The target is the ATP binding protein of a sugar ABC transporter.

Target sequence: MSDQPLVRMRGITKRFGGVTALQDVDLEAYSGEVLAIVGDNGAGKSTLIKILTGVYQATEGEIFLDGKRLEMSSHSDAIKVGIDAVYQTLALADHLTPANNMFLGNELTKRVLGIPMLDNRRMKSEATRILDERLGVRLRSMDVQTDSLSGGQRQAVAIARAVYHEDLRLLVMDEPTAALGPQETARTLKLIKSLRDQGLAVILISHSLDDVFEVADRVHVQRRGRAVGVVNTAQSSVQEVLGLIVGAQDAAA

Starting minibinder: QSEYVEYDEFLPDQLAEIDRLMRLEDRYVALFFSGLISQRTLRRLAARVHAQMDVVAEAARARR

This is the structural model for those sequences.
Amino acid sequence: MSDQPLVRMRGITKRFGGVTALQDVDLEAYSGEVLAIVGDNGAGKSTLIKILTGVYQATEGEIFLDGKRLEMSSHSDAIKVGIDAVYQTLALADHLTPANNMFLGNELTKRVLGIPMLDNRRMKSEATRILDERLGVRLRSMDVQTDSLSGGQRQAVAIARAVYHEDLRLLVMDEPTAALGPQETARTLKLIKSLRDQGLAVILISHSLDDVFEVADRVHVQRRGRAVGVVNTAQSSVQEVLGLIVGAQDAAA
Amino acid sequence: QSEYVEYDEFLPDQLAEIDRLMRLEDRYVALFFSGLISQRTLRRLAARVHAQMDVVAEAARARR
Repeated sequence: MSDQPLVRMRGITKRFGGVTALQDVDLEAYSGEVLAIVGDNGAGKSTLIKILTGVYQATEGEIFLDGKRLEMSSHSDAIKVGIDAVYQTLALADHLTPANNMFLGNELTKRVLGIPMLDNRRMKSEATRILDERLGVRLRSMDVQTDSLSGGQRQAVAIARAVYHEDLRLLVMDEPTAALGPQETARTLKLIKSLRDQGLAVILISHSLDDVFEVADRVHVQRRGRAVGVVNTAQSSVQEVLGLIVGAQDAAA
Repeated sequence: QSEYVEYDEFLPDQLAEIDRLMRLEDRYVALFFSGLISQRTLRRLAARVHAQMDVVAEAARARR
């Protein structure tokens, strides 16, 4: 596989007024790899992905993409370089159709008598195509409200929103299985592995170490705003990672 | 003494408030990623959250 990280975060510090949320954090992510970020509440996990996705800037430190310094002033800048996120999938608009959710804020339009209008037929056909061709998902109907979908189907819609643009290189996922039962969790983890195997870099946050050890190639452990270790899942265990999360094990020399 | 407060310095009630504020920001970020609010609106809402975090940090510094 690649010897070079797709993305490198170096010395990342983030402060919110007088509060230090992250202190001197390093992180690397690779194409064709799933990296899990784990840690207790207050460990800085969501702050890291907000910085990586351009929601806000680090107070100190640098980000590199393909070895070149990356500066982002907005999430739009992240999308332009192929970085996007699926954030807490329960934020979908329950009363909208799957297609309308997928394109919310980025609706496709057509001109009718010189006036721009929503192109609902095209949004529906494109949503159907992406779900089927990229994600292997066929919904029973595209005309239902999203709140009638299963948790796994809702997760697929959220992922489709991110992968719609073909230049995606890094997908960041916040708790992608948190609201799912066991069967839908298994399907979502399989989908994430499939995206990885297509060459996508994936970073995910999860509180389920069983899911992490099922899907991730490496685990980055955060504690109280600092990185305390990175392990390969094939050469580690849930117990070892738990020890790093709670501080019962020091990083091995 | 540093003007920045690390997590170990907060009392339990202060930590609970910081955690609540972080979760509130997470909700705003989720709305942004779903397309329900703009990044300008997100920045404005987040600024209010961060101002409240700073109030907690000021209280912790005053105890020094």

All structures and binding outcomes here are computed predictions, not measurements.

## Mutant 1: positions 31, 32 and 34

With L31→T, F32→K and S34→Y in its first helix, the binder is far less likely to bind, by the model. Originally, L31 grazes target A91, F32 lies against target H75, and S34 hydrogen-bonds to the A91 backbone. The mutant has no reliable placement, so lost aromatic packing and crowding by tyrosine are only possible causes.

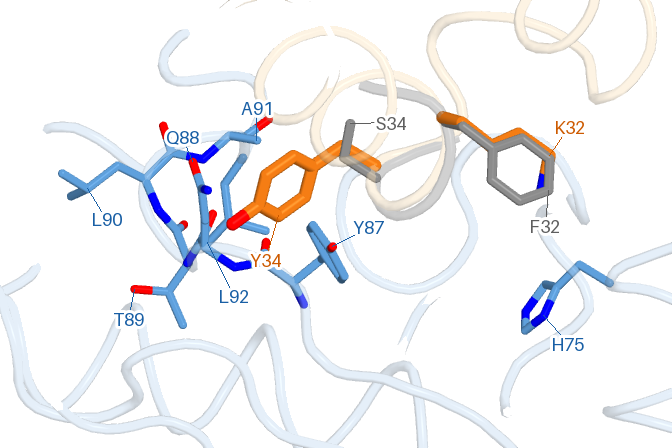
S34→Y and F32→K are overlaid on the earlier pose near target A91 and H75, with old side chains gray, new ones orange and target residues blue. Each close-up shows one of several predicted models, with close polar atoms joined by dashes; the text goes by what most predictions agree on, which may be fewer bonds.

## Mutant 2: positions 34, 43 and 53

S34→A, R43→V and M53→Q lower the predicted chance of binding. Alanine still touches target A91 but has no hydroxyl to bond with it. In the second helix, valine cannot replace arginine's hydrogen bond to the backbone of target S73, while glutamine keeps the contact with target F16. The lost polar contacts may explain the decline.

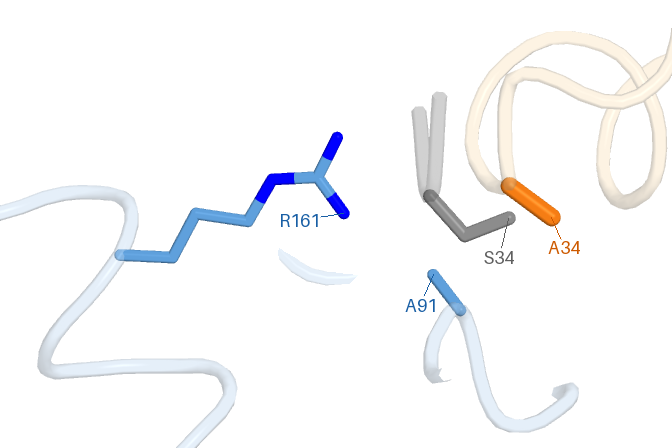
S34→A is shown with target A91 and R161.

## Mutant 3: position 7

Y7→K alone makes binding far less likely in the model. This tyrosine, in the binder's N-terminal loop, rests on target G42. Lysine instead brings a positive charge beside target R224, and binder D8 loses its salt bridge to that arginine. Repulsion probably compounds the loss of the ring.

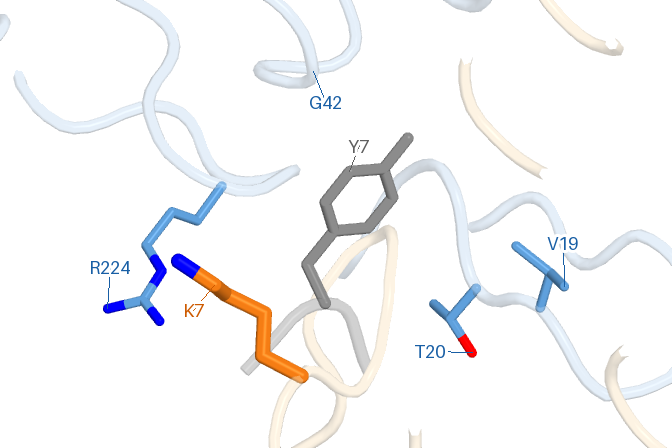
Y7→K is shown with target V19, G42 and R224.

## Mutant 4: positions 22 and 36

The mutant carrying M22→V and L36→E is less likely to bind, by the model. Methionine reaches target F16, whereas the shorter valine only brushes target S46. Between the binder's helices, leucine meets target L104, but glutamate finds no lasting partner. Both mutations remove hydrophobic packing, and either could be responsible.

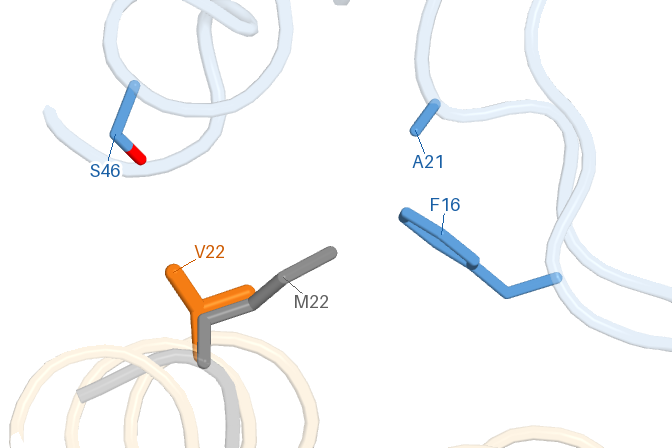
M22→V is shown with target F16, A21 and S46.

## Mutant 5: positions 7, 19 and 26

After Y7→N, D19→L and D26→Y, the predicted likelihood of binding falls sharply. Binder D19 hardly touches target G42, but the other mutations remove a ring from G42 and an acid from target K50. Those losses are plausible causes, although the model cannot place this mutant with confidence.

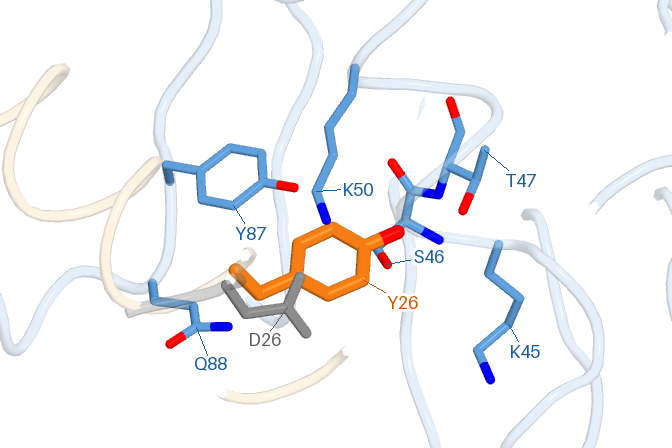
D26→Y is overlaid on the earlier pose near target S46, K50 and Y87.

## Mutant 6: positions 25, 34 and 43

The model rates E25→V, S34→F and R43→Q together as much less likely to bind. Valine touches target Y56 but gives up glutamate's hydrogen bond to it and the salt bridge to target K50. Phenylalanine spreads over target A91, L92 and A93, while glutamine loses the bond to target S73. The added packing apparently cannot repay the polar losses.

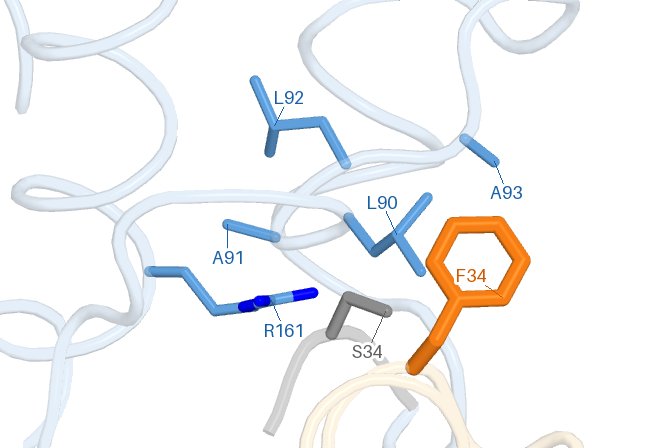
S34→F is shown with target A91, L92 and A93.

## Mutant 7: positions 18 and 26

I18→V and D26→E, though chemically conservative, leave the binder far less likely to bind in the model. Valine loses a faint contact with target V19. The longer acid at 26 only skims target S46 and K50, and both its salt bridge to K50 and that of binder E25 disappear. This suggests that reach matters here as well as charge.

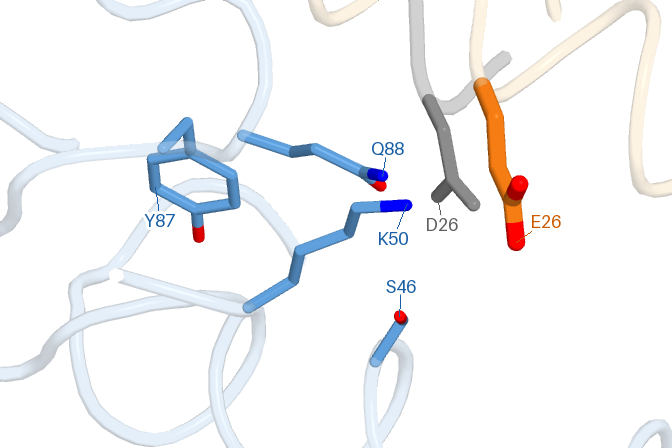
D26→E is shown with target S46 and K50.

## Mutant 8: position 33

With F33→N, predicted binding becomes far less likely. The phenylalanine in the first helix sits among target V55, H75, A85 and Y87, and its backbone hydrogen-bonds to target R161. The mutant has no dependable pose, probably because a small polar amide cannot fill this largely hydrophobic pocket.

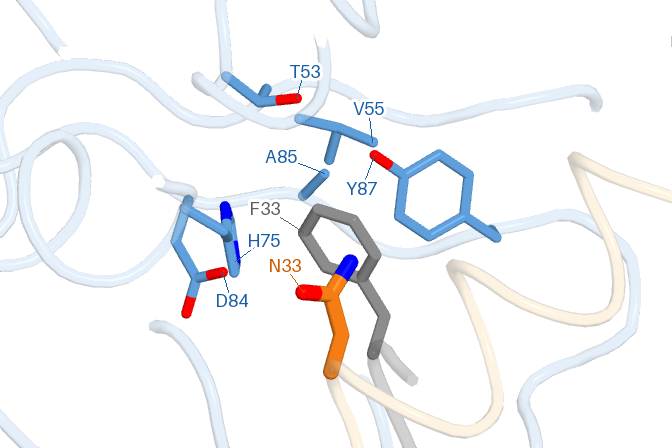
F33→N is shown with target V55, H75, A85 and Y87.

## Mutant 9: position 50

H50→W leaves the binder about as likely to bind as before, by the model. Histidine in the second helix lies against target F16, and tryptophan keeps that contact while also reaching target Y56. There seems to be room for a larger ring but no clear reward, and the mutation is not kept.

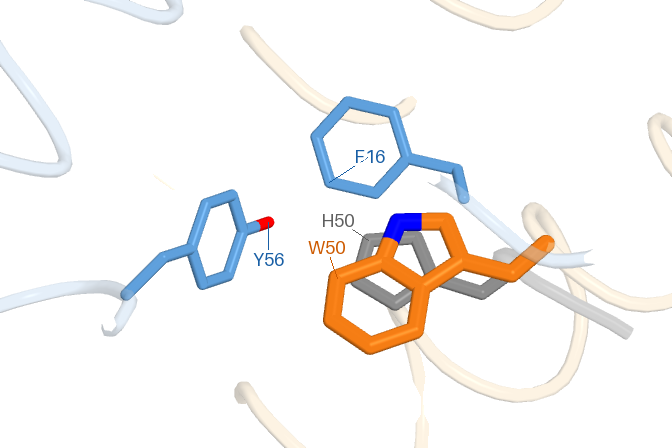
H50→W is shown with target F16 and Y56.

## Mutant 10: position 57

A57→L sharply reduces the modelled chance of binding. Alanine, late in the second helix, sits against target G18. Glycine allows a close approach to the backbone, so leucine may simply be too large, though no trustworthy pose is available to confirm a clash.

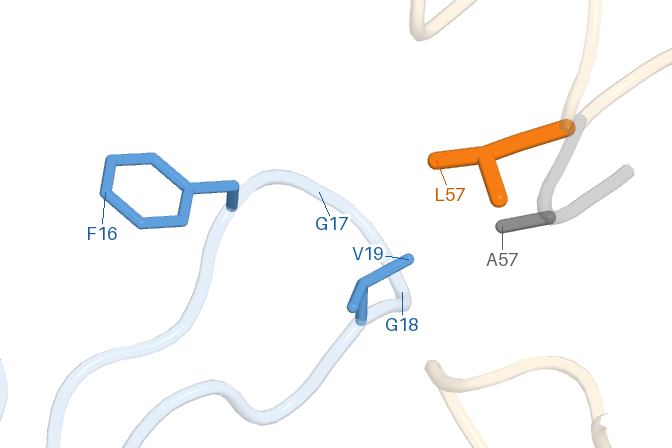
A57→L is shown with target F16, G17, G18 and V19.

## Mutant 11: positions 4 and 39

Y4→F with Q39→E is predicted to be about equally likely to bind. Phenylalanine keeps the contact with target R15 but loses G18. Glutamate retains a hydrogen bond to the target H75 backbone while dropping glutamine's bonds to target G54 and V55. These losses appear tolerable, but the starting sequence remains the best design so far.

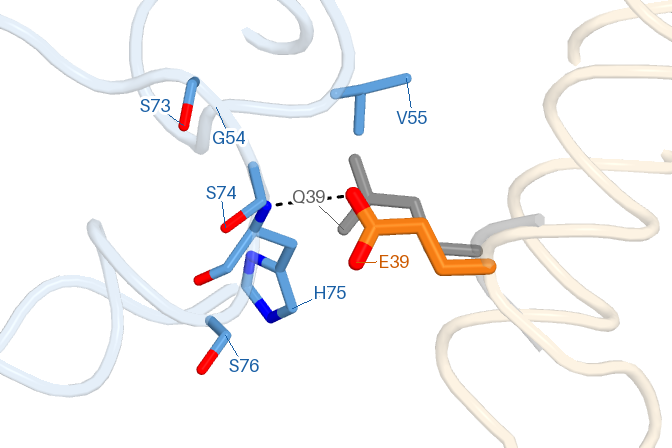
Q39→E is shown with target G54, V55, S74 and H75.

## Mutant 12: position 25

E25→D makes the binder more likely to bind, by the model. Aspartate preserves the salt bridge to target K50 and the hydrogen bond to target Y56, and now also packs against that tyrosine. Binder H50 reaches Y56 too, while Q39 loosens its hold. A snugger fit around Y56 may help, though similar contacts appear in mutant 9 without benefit. This becomes the best design so far.

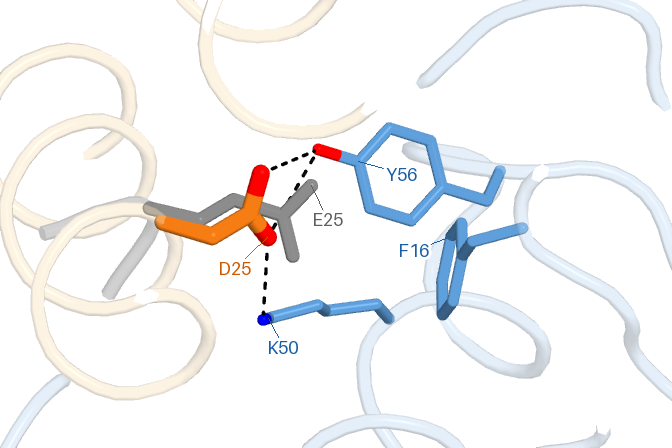
E25→D is shown with target F16, K50 and Y56.

## Mutant 13: positions 25, 39 and 54

Next, D25→E, Q39→E and D54→R raise the predicted likelihood of binding further. The restored E25 holds target Y56, although its salt bridge is absent in this pose. E39 bonds to the target H75 backbone, which glutamine had come to touch only lightly. Position 54 trades a bond to target G18 for packing and a backbone-to-backbone bond with G17. No mutation can be credited separately, and all are carried forward.

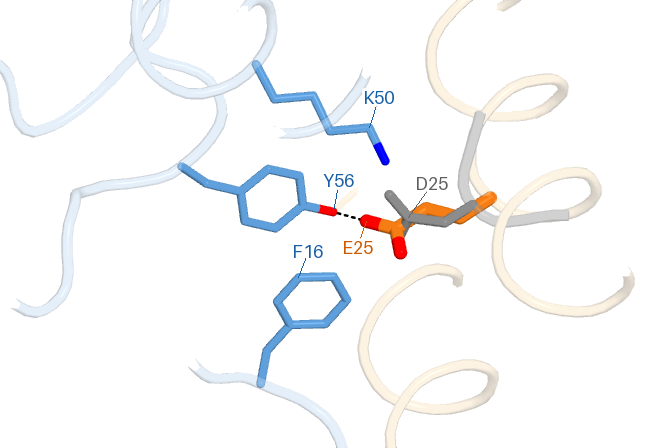
D25→E is shown with target F16, K50 and Y56.

## Mutant 14: positions 24, 36 and 51

L24→E, L36→F and A51→R barely change how likely the binder is to bind in the model. Positions 24 and 51 have no persistent target contact before or after. Phenylalanine keeps target L104 and adds A91, L92 and A93, but binder S34 loses its bond to A91. Gain and loss may cancel, and the best design so far stands.

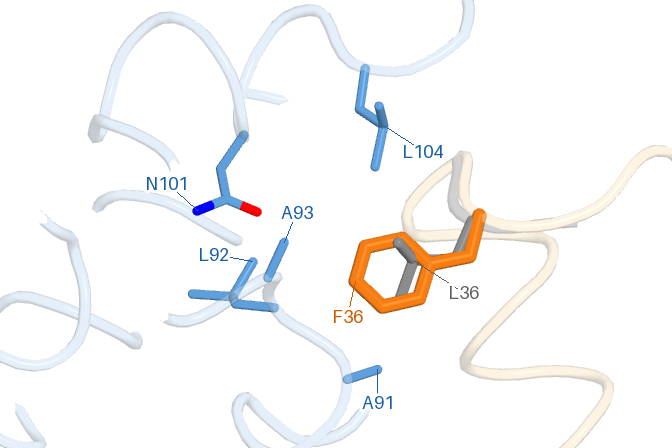
L36→F is shown with target A91, L92, A93 and L104.

## Mutant 15: positions 7, 36 and 43

By the model, Y7→E, L36→P and R43→M make binding much less likely. Y7 by now covers target V19, A21, G42, R224 and G225; glutamate offers only a salt bridge to R224. Proline loses target L104, and methionine loses the bond to target S73. A complementary charge seems insufficient to offset all this.

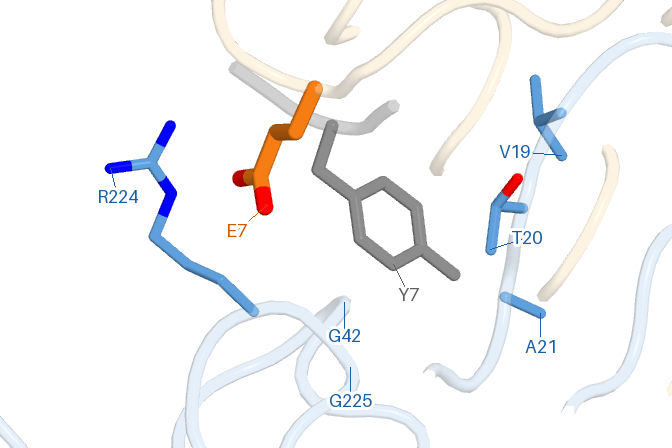
Y7→E is shown with target V19, A21, G42 and R224.

## Mutant 16: positions 5, 50 and 53

Combining V5→I, H50→L and M53→K gives a mutant far less likely to bind, according to the model. Beforehand, V5 pairs its backbone with target G18 and T20, H50 meets target F16 and Y56, and M53 covers target F16, G17 and V19. Losing a ring and adding charge beside F16 could hurt, but the pose is too uncertain to tell.

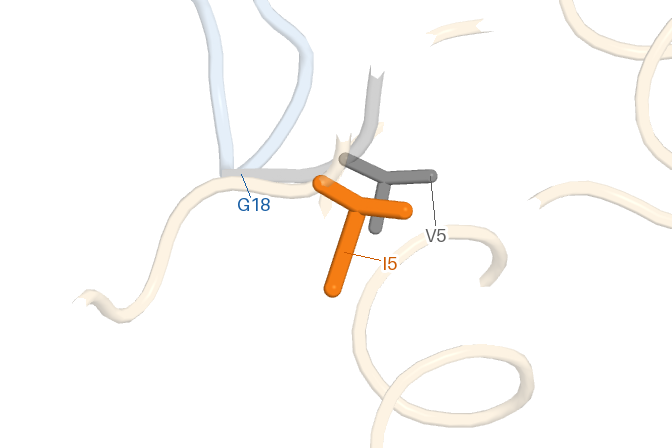
V5→I is shown with target G18.

## Mutant 17: positions 19 and 29

With D19→Y and V29→A, the model finds binding more likely. The new tyrosine extends aspartate's contact with target N41 to G42, while alanine keeps valine's contact with target Y87. Broader packing may contribute, though the mutations are not tested apart. Binder S34 loses its hydrogen bond, which therefore appears dispensable. This is now the best design so far.

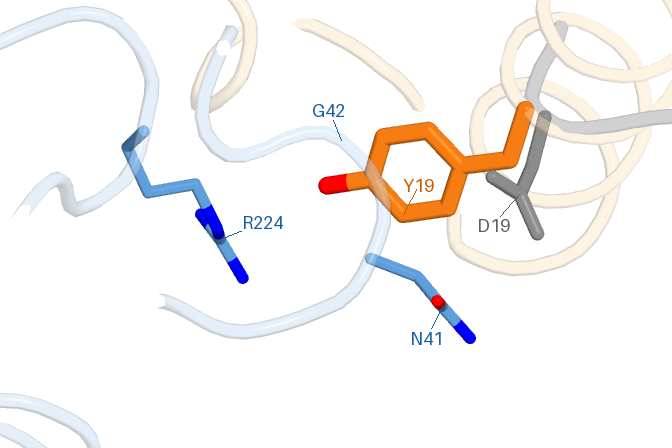
D19→Y is shown with target N41, G42 and R224.

## Mutant 18: positions 25, 42 and 50

E25→A, L42→M and H50→Y bring a large drop in the predicted chance of binding. Alanine forfeits E25's hydrogen bond to target Y56 and its regained salt bridge to target K50. Methionine packs more fully on target V55, and tyrosine preserves histidine's contacts. The missing acid is the likeliest cause, although binder D8 also loses its bridge to target R224.

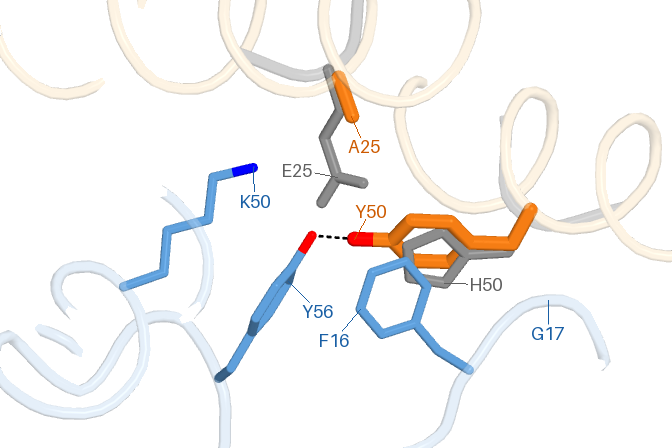
H50→Y and E25→A are shown with target F16, K50 and Y56.

## What the predictions favor

Mutant 17 is the best design overall, with a confidently modelled interface and a far higher predicted likelihood of binding than the start. It carries D19→Y, V29→A, Q39→E and D54→R.

Final sequence: QSEYVEYDEFLPDQLAEIYRLMRLEDRYAALFFSGLISERTLRRLAARVHAQMRVVAEAARARR

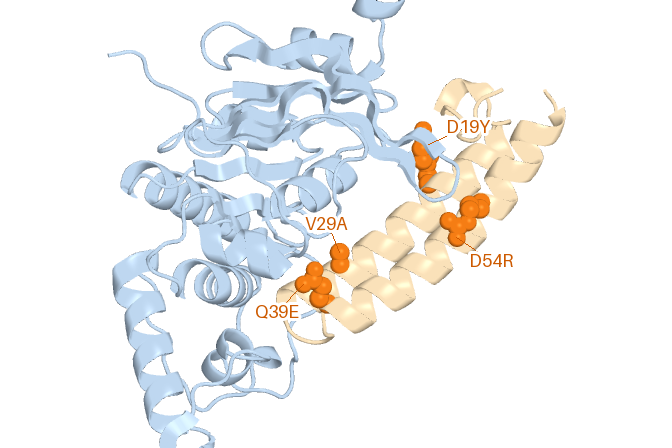
The final complex shows the target in pale blue, the binder in pale orange and the side chains changed from the start as orange spheres.

Single mutations give the clearest guidance. The predictions favor aromatic F33 in the pocket of target V55, H75, A85 and Y87, aromatic Y7 near target V19 and R224, and small A57 against target G18. A small polar residue at 33, positive charge at 7 and bulk at 57 are best avoided.

Around target K50 and Y56, they favor either acid at binder position 25 and, less certainly, aspartate specifically at 26. Combined mutants also support keeping M22 and a ring at 50 against target F16, leucine or phenylalanine at 36 against target L104, and R43 at the target S73 backbone. The binder's Y19, A29, E39 and R54 are favored in combination, with their individual contributions unresolved. Extra packing is not favored when it comes at the expense of the salt bridges to target K50.